# Changing a nanobody against a Nitrospira DUF2489 protein

The target is a DUF2489 domain-containing protein from Nitrospira.

Target sequence: MSLPDIIKARKLAELRTVATAMIEDRMHLVEGTRKINRLRFEIDEPGHEVFNAIIAFEDDTEAFPIGKLRAEYEPNHLKRLDDKMNKLIDDCKPDILAACQEILRTFPKGGEV

Starting nanobody, numbered sequentially rather than by an antibody scheme: QVQLVETGGGLVQTGGSLRLSCKASGRNIRLLAMGWFRQAPGKERDFVAKIGWSGRITTYADSVKGRFTISRDNASNMVYLLMNNLKPEDTAVYYCAARSFSRSGSTSPEGYDYWGQGTQVTVSS

A model of the two together, with the target as the first chain:
Amino acid sequence: MSLPDIIKARKLAELRTVATAMIEDRMHLVEGTRKINRLRFEIDEPGHEVFNAIIAFEDDTEAFPIGKLRAEYEPNHLKRLDDKMNKLIDDCKPDILAACQEILRTFPKGGEV
Amino acid sequence: QVQLVETGGGLVQTGGSLRLSCKASGRNIRLLAMGWFRQAPGKERDFVAKIGWSGRITTYADSVKGRFTISRDNASNMVYLLMNNLKPEDTAVYYCAARSFSRSGSTSPEGYDYWGQGTQVTVSS
Repeated sequence: MSLPDIIKARKLAELRTVATAMIEDRMHLVEGTRKINRLRFEIDEPGHEVFNAIIAFEDDTEAFPIGKLRAEYEPNHLKRLDDKMNKLIDDCKPDILAACQEILRTFPKGGEV
Repeated sequence: QVQLVETGGGLVQTGGSLRLSCKASGRNIRLLAMGWFRQAPGKERDFVAKIGWSGRITTYADSVKGRFTISRDNASNMVYLLMNNLKPEDTAVYYCAARSFSRSGSTSPEGYDYWGQGTQVTVSS
């Protein structure tokens, strides 16, 4: 097994882990979307149509602060951004979770084929 | 794959209003980010406005902010540009554009893969 094959297998496992965490409400949708948007390149499938909703949602949400960056925002401004982000999450969540389930179907665990 | 057709251009006096329409057809067009660009003779295509696939996130060029409104109606597969308080410098061919899923959203023409044929807007003094 070549080094590229080993790296791809690790990234496919990470992709499944992130998609599952999003479905199980263990990972914030914007955080998970940003991870998947990076991972699609690392598995050499950046244009696969299963990622279409992920790419679109990442584009719509790229400006919202998550993680450590949030500490740099004025609290009232951060609240207004969060209200806008959460409304967008609520509107798009069915499409994003459907995409996550399709990702798991499209990139299943190895060893079965 | 995706086709875009603009309508609603024409001649209007300074201070007037027009509404441009863009009919999108194809698969998964709800998921596309859409935008309006304009091009005066001998100039590059300039960004006017963009709208995200959900319809909730909009961005405007500074020169049109407060005067133009982009919107979309996913039930009819339409994107609109309402242009108020038009000025002679708004005279251009206006193009509807859509961004493919494999490219980041952008205010530059290089970020868009699908283009309409354009509709002329002429603003007279």

None of these binders has been made or tested; every structure and binding effect is a prediction.

1. R56Y+I57L registers a drop in predicted affinity. In the starting design, both CDR2 residues rest on target L88, and binder R56 also forms a salt bridge with target D91. Tyrosine cannot keep that charge pair, and leucine branches differently from isoleucine, but the mutant cannot be placed reliably and neither change can be blamed alone. The starting design remains the incumbent, the best so far.

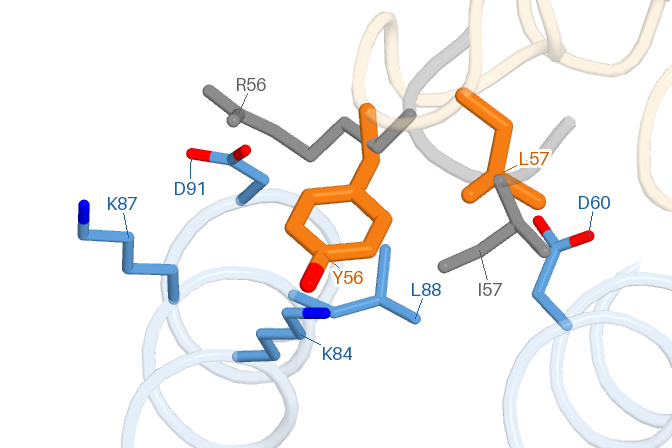
R56Y+I57L near target L88 and D91, with old side chains gray, new ones orange and target residues blue. Each close-up shows one of several predicted models, with close polar atoms joined by dashes; the text goes by what most predictions agree on, which may be fewer bonds.

2. All told, the W53R+G105N mutant is predicted to bind more weakly. Binder W53 in CDR2 lies against target A56, F57 and C92, while G105 in CDR3 only grazes target D59. Putting a charge on that nonpolar patch is the likelier cause, though the mutant has no dependable pose to confirm it. Both changes are dropped.

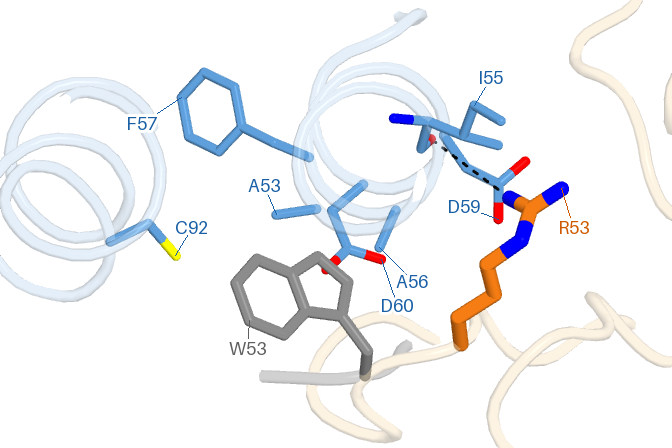
W53R beside target A56, F57 and C92.

3. Under R99Q, the computed affinity hardly moves. Binder R99 in CDR3 forms a salt bridge with target D59, whereas glutamine finds no lasting partner. The bridge may contribute little, perhaps because pairing the charges barely repays the cost of taking them from water. The incumbent keeps R99.

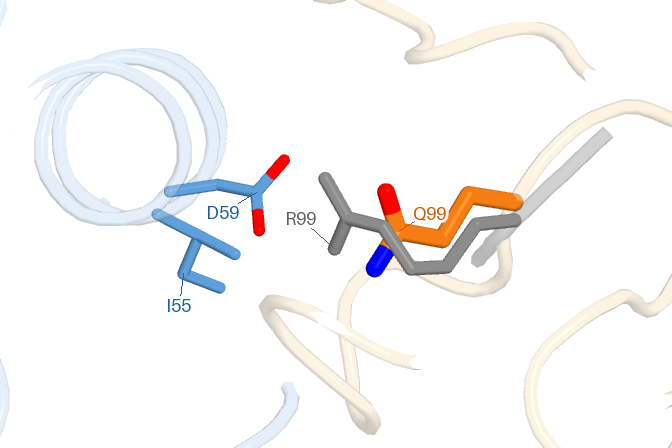
R99Q beside target I55 and D59.

4. When G52Y is introduced into the incumbent, predicted binding declines. This CDR2 glycine just brushes target D60, and the mutant settles into no clear binding arrangement. A ring may not fit here, or the loop may need the backbone freedom of glycine, which is retained.

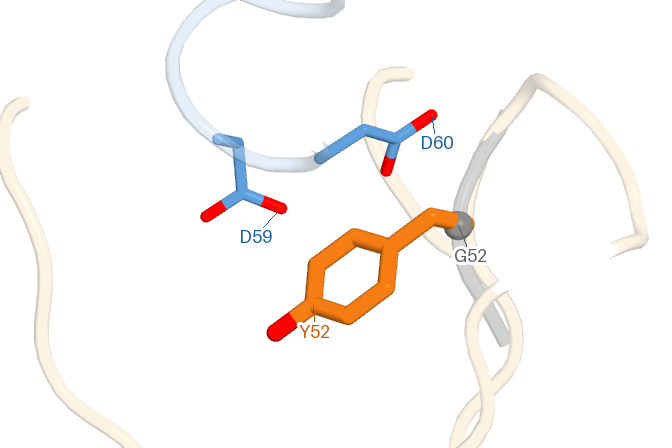
G52Y laid onto the earlier design's pose, near target D59 and D60.

5. W53R alone registers a fall in predicted affinity. The binder's indole ring no longer covers target A56, F57 and C92, and the pose again becomes uncertain. This change is thus harmful even without G105N, probably because a flexible, charged side chain is a poor substitute for a broad aromatic face. The incumbent stands.

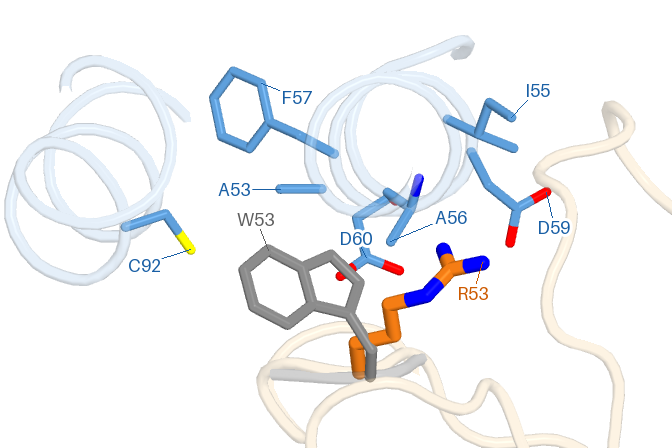
W53R laid onto the earlier design's pose, near target A56, F57 and C92.

6. Overall, the L31I+S54R mutant is expected to bind more strongly. Binder S54 hydrogen-bonds to target D60; the longer arginine instead forms salt bridges with target D91 and D95, hydrogen-bonds to the D91 backbone and lies along L88 and C92. In CDR1, I31 sits against target N52, where leucine only skims N52, A53 and A56. Matching two acids with arginine looks like the larger contribution, although the changes are not separated. Both enter the incumbent.

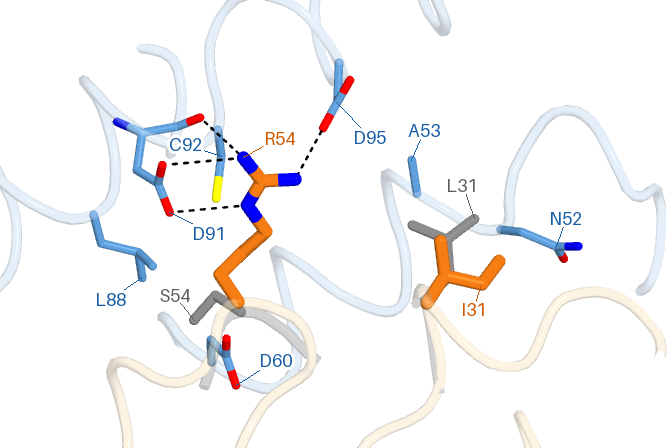
L31I+S54R with target N52, D60, D91 and D95.

7. Under R54E, the modelled affinity moves downward. Glutamate keeps none of the arginine's contacts, presumably because target D91 and D95 repel it. Elsewhere, binder W53 loses the hydrogen bond it makes to target D60 in the incumbent. Binder R103 and S104 pick up contacts with target R40 and F41, respectively, but binder R99 comes close to the like charge of R40. R54 stays.

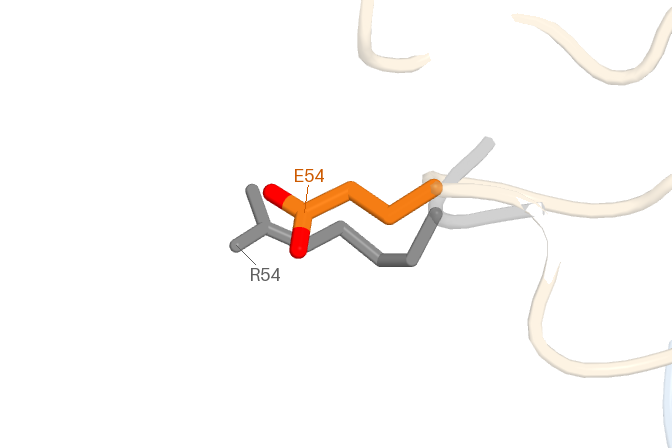
R54E with the old binder laid onto the new pose and no target residue near enough to draw.

8. When I57V+R103K is introduced, predicted binding holds steady. Binder I57 touches target D60, F64, K84 and L88, and the smaller valine keeps only D60 and L88, suggesting that the other two contacts matter little. In CDR3, either basic residue at 103 makes only glancing contact around target F41. Neither change is adopted.

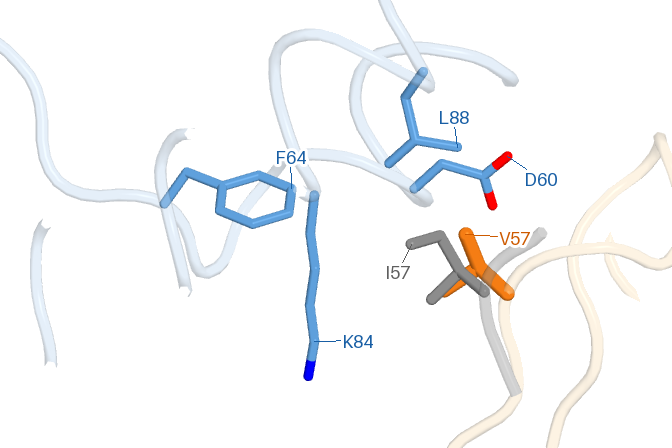
I57V among target D60, F64, K84 and L88.

9. G52Y, now made in the incumbent carrying I31 and R54, registers a large drop in predicted affinity. Binder G52 still scarcely meets target D60, and tyrosine again leaves the pose unresolved. A residue with almost no contacts can evidently matter, possibly by leaving room for its neighbors to reach the target. Glycine is kept.

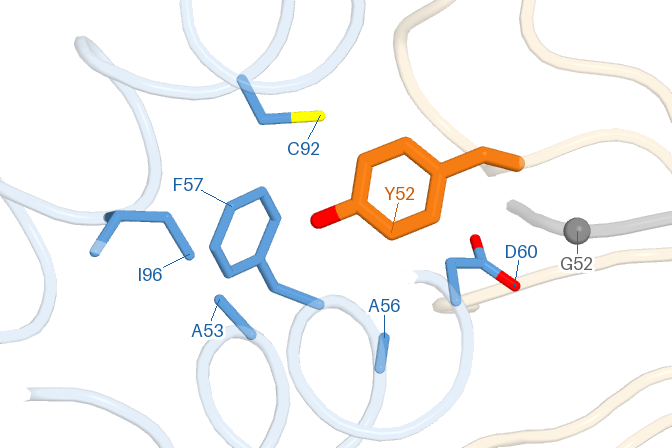
G52Y near target A56, F57 and D60.

10. All told, the W53L mutant is predicted to bind far more weakly. Binder W53 covers target A56, F57 and C92 and hydrogen-bonds to D60; with leucine, no trustworthy pose emerges. Hydrophobicity alone seems insufficient, since leucine is nonpolar but lacks both the flat surface and the ring NH. The incumbent is unchanged.

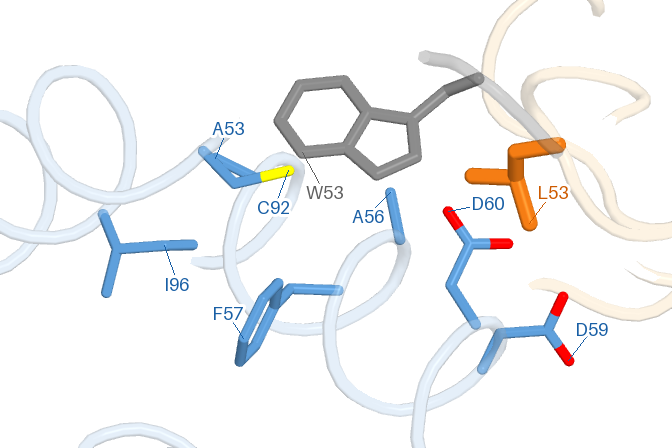
W53L near target A56, F57, D60 and C92.

11. Under R27L+W53Y, the computed affinity moves downward. Binder Y53 still meets target A56 and C92 but loses F57 and the hydrogen bond to D60. In CDR1, L27 gives up the salt bridge to target E49. Tyrosine appears to be a partial stand-in for tryptophan, but either change could account for the decline, and both are discarded.

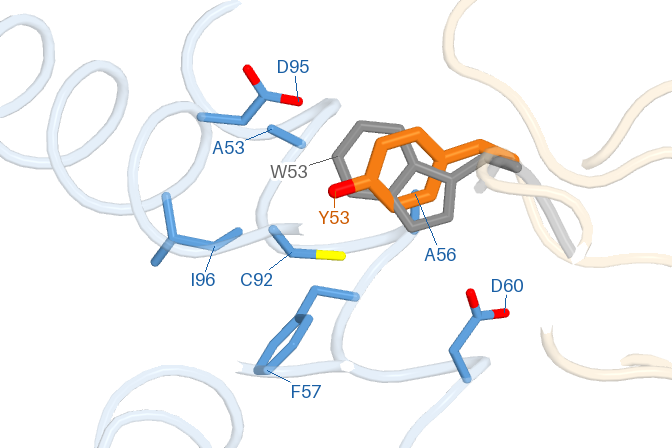
W53Y beside target A56, F57, D60 and C92.

12. When R56L is introduced into the incumbent, predicted binding improves. Binder R56 touches target L88 and forms a salt bridge with D91, whereas leucine simply nestles against both. With binder R54 already pairing with that aspartate, a second arginine may be worth less than a compact nonpolar neighbor for target L88. L56 is carried forward.

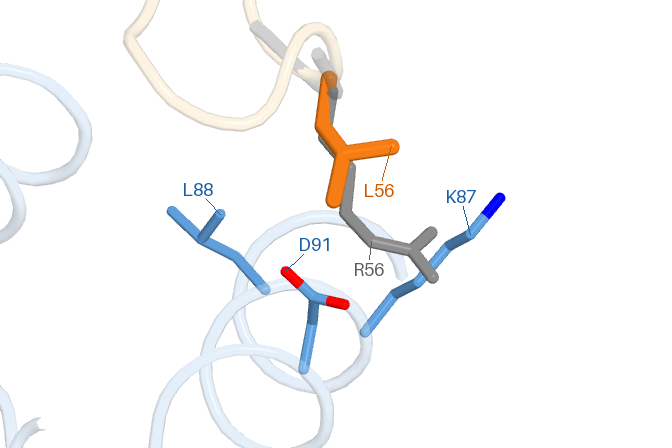
R56L beside target K87, L88 and D91.

13. I31F registers a rise in predicted affinity. Binder I31 contacts only target N52, while the ring spans N52 and A53. Binder R30 gains a salt bridge to target D95, which W53 now also touches, and binder F101 moves from target N52 to G47. Binder R27 loses its bridge to target E49, and R54 leaves target L88. The benefit may come from wider coverage of the helix, from this resettling, or both. F31 joins the incumbent.

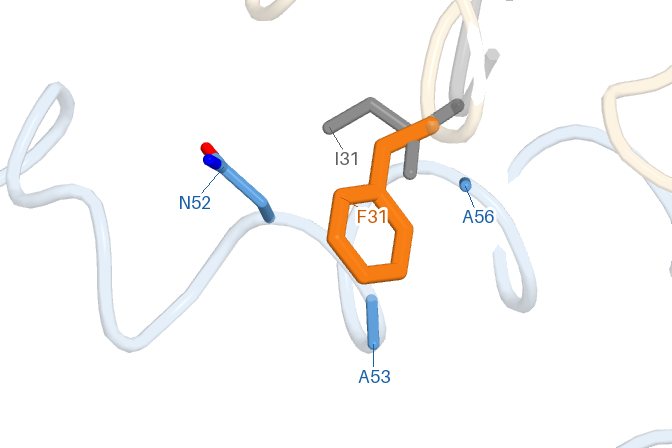
I31F beside target N52, A53 and A56.

14. On balance, the F31M+L56R mutant is expected to bind more weakly. Binder M31 still touches target N52 and A53, and binder R56 restores a salt bridge to target D91. Binder R27 and S106 gain polar contacts with target E49 and E62, while binder R30 loses target D95. These contacts do not readily explain the decline, though it agrees with the earlier preference for leucine at 56. The incumbent stands.

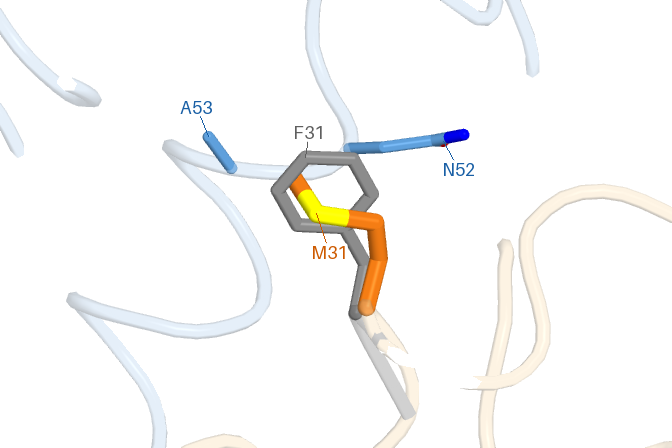
F31M beside target N52 and A53.

15. Under F31N+W53L, the modelled affinity falls sharply. The binder loses two rings that together cover target N52, A53, A56, F57, C92 and D95, and it can no longer be positioned with confidence. W53L was very damaging by itself, so little can be inferred about asparagine at 31. Neither change is kept.

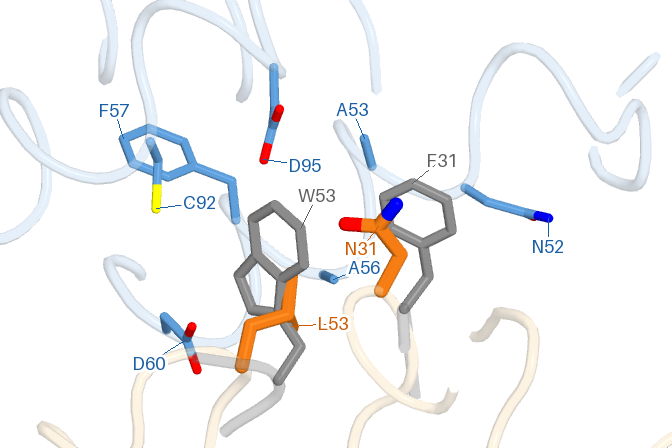
F31N+W53L near target N52, A53, A56, F57 and C92.

16. When F101L+S108G is introduced, predicted binding improves. In CDR3, F101 touches target G47, whereas leucine lies against N52 and I55. Binder R27 regains its bridge to target E49, and binder W53 adds a contact with target A53. The smaller leucine may fit better alongside F31. Binder position 108 has no stable contact either way, but glycine could alter the loop, so the credit cannot be assigned. Both changes are carried forward.

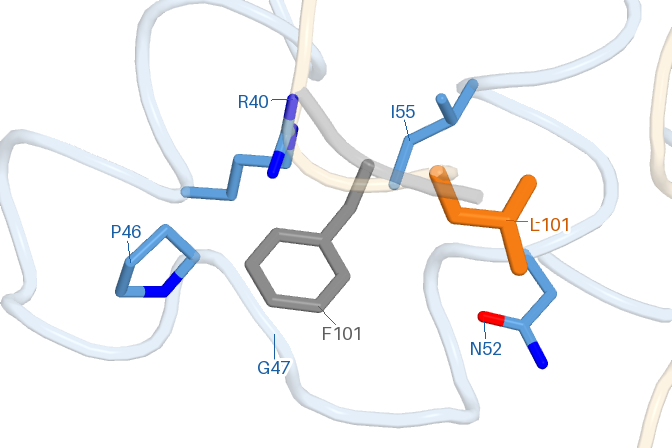
F101L near target G47, N52 and I55.

17. N28G+L56I registers essentially no change in predicted affinity. Glycine removes a CDR1 hydrogen bond to target N52, binder I56 meets target L88 and D91 as leucine does, and binder R54 adds packing against D91. Either both changes are tolerated or their effects cancel. The incumbent is retained.

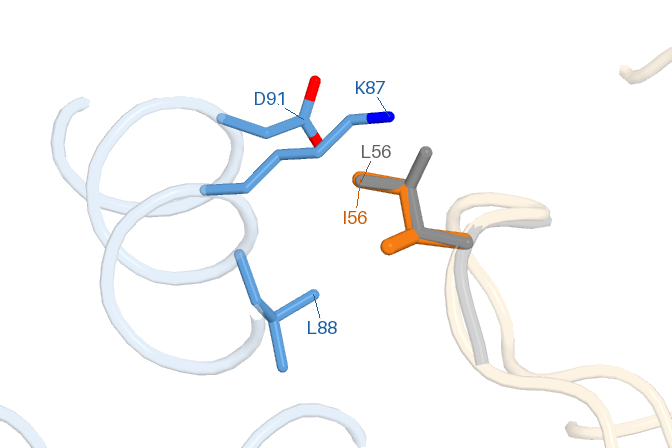
L56I beside target K87, L88 and D91.

The best design is mutant 16, which differs from the start by L31F+S54R+R56L+F101L+S108G. It is predicted to bind far better than the starting nanobody, and its interface is modelled with confidence.

Final sequence: QVQLVETGGGLVQTGGSLRLSCKASGRNIRFLAMGWFRQAPGKERDFVAKIGWRGLITTYADSVKGRFTISRDNASNMVYLLMNNLKPEDTAVYYCAARSLSRSGSTGPEGYDYWGQGTQVTVSS

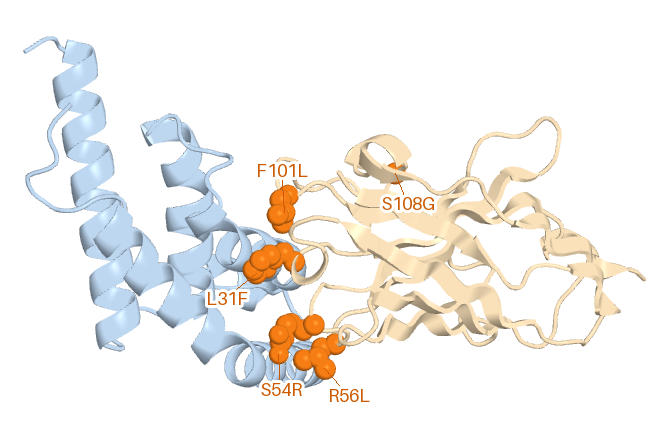
The final complex, with the target pale blue, the binder pale orange and the side chains that differ from the start as orange spheres.

The predictions favor a binder that covers this target's helices with nonpolar side chains and meets nearby acids with well-placed positive charge. CDR2 appears to carry the interface. It does best with tryptophan at 53 over target A56 and C92, arginine at 54 pairing with target D91 and D95, and glycine at 52. Aliphatic residues suit the surface around target L88: leucine or isoleucine at binder 56, and isoleucine or valine at 57. Around target N52, the favored combination is phenylalanine at binder 31 with, less certainly, leucine at 101.

The predictions disfavor bulk at binder 52, replacement of W53 and negative charge at 54. Nor do they reward every salt bridge: the one from binder R99 appears dispensable in the starting design, and the one from R56 is better traded for nonpolar packing once R54 is present.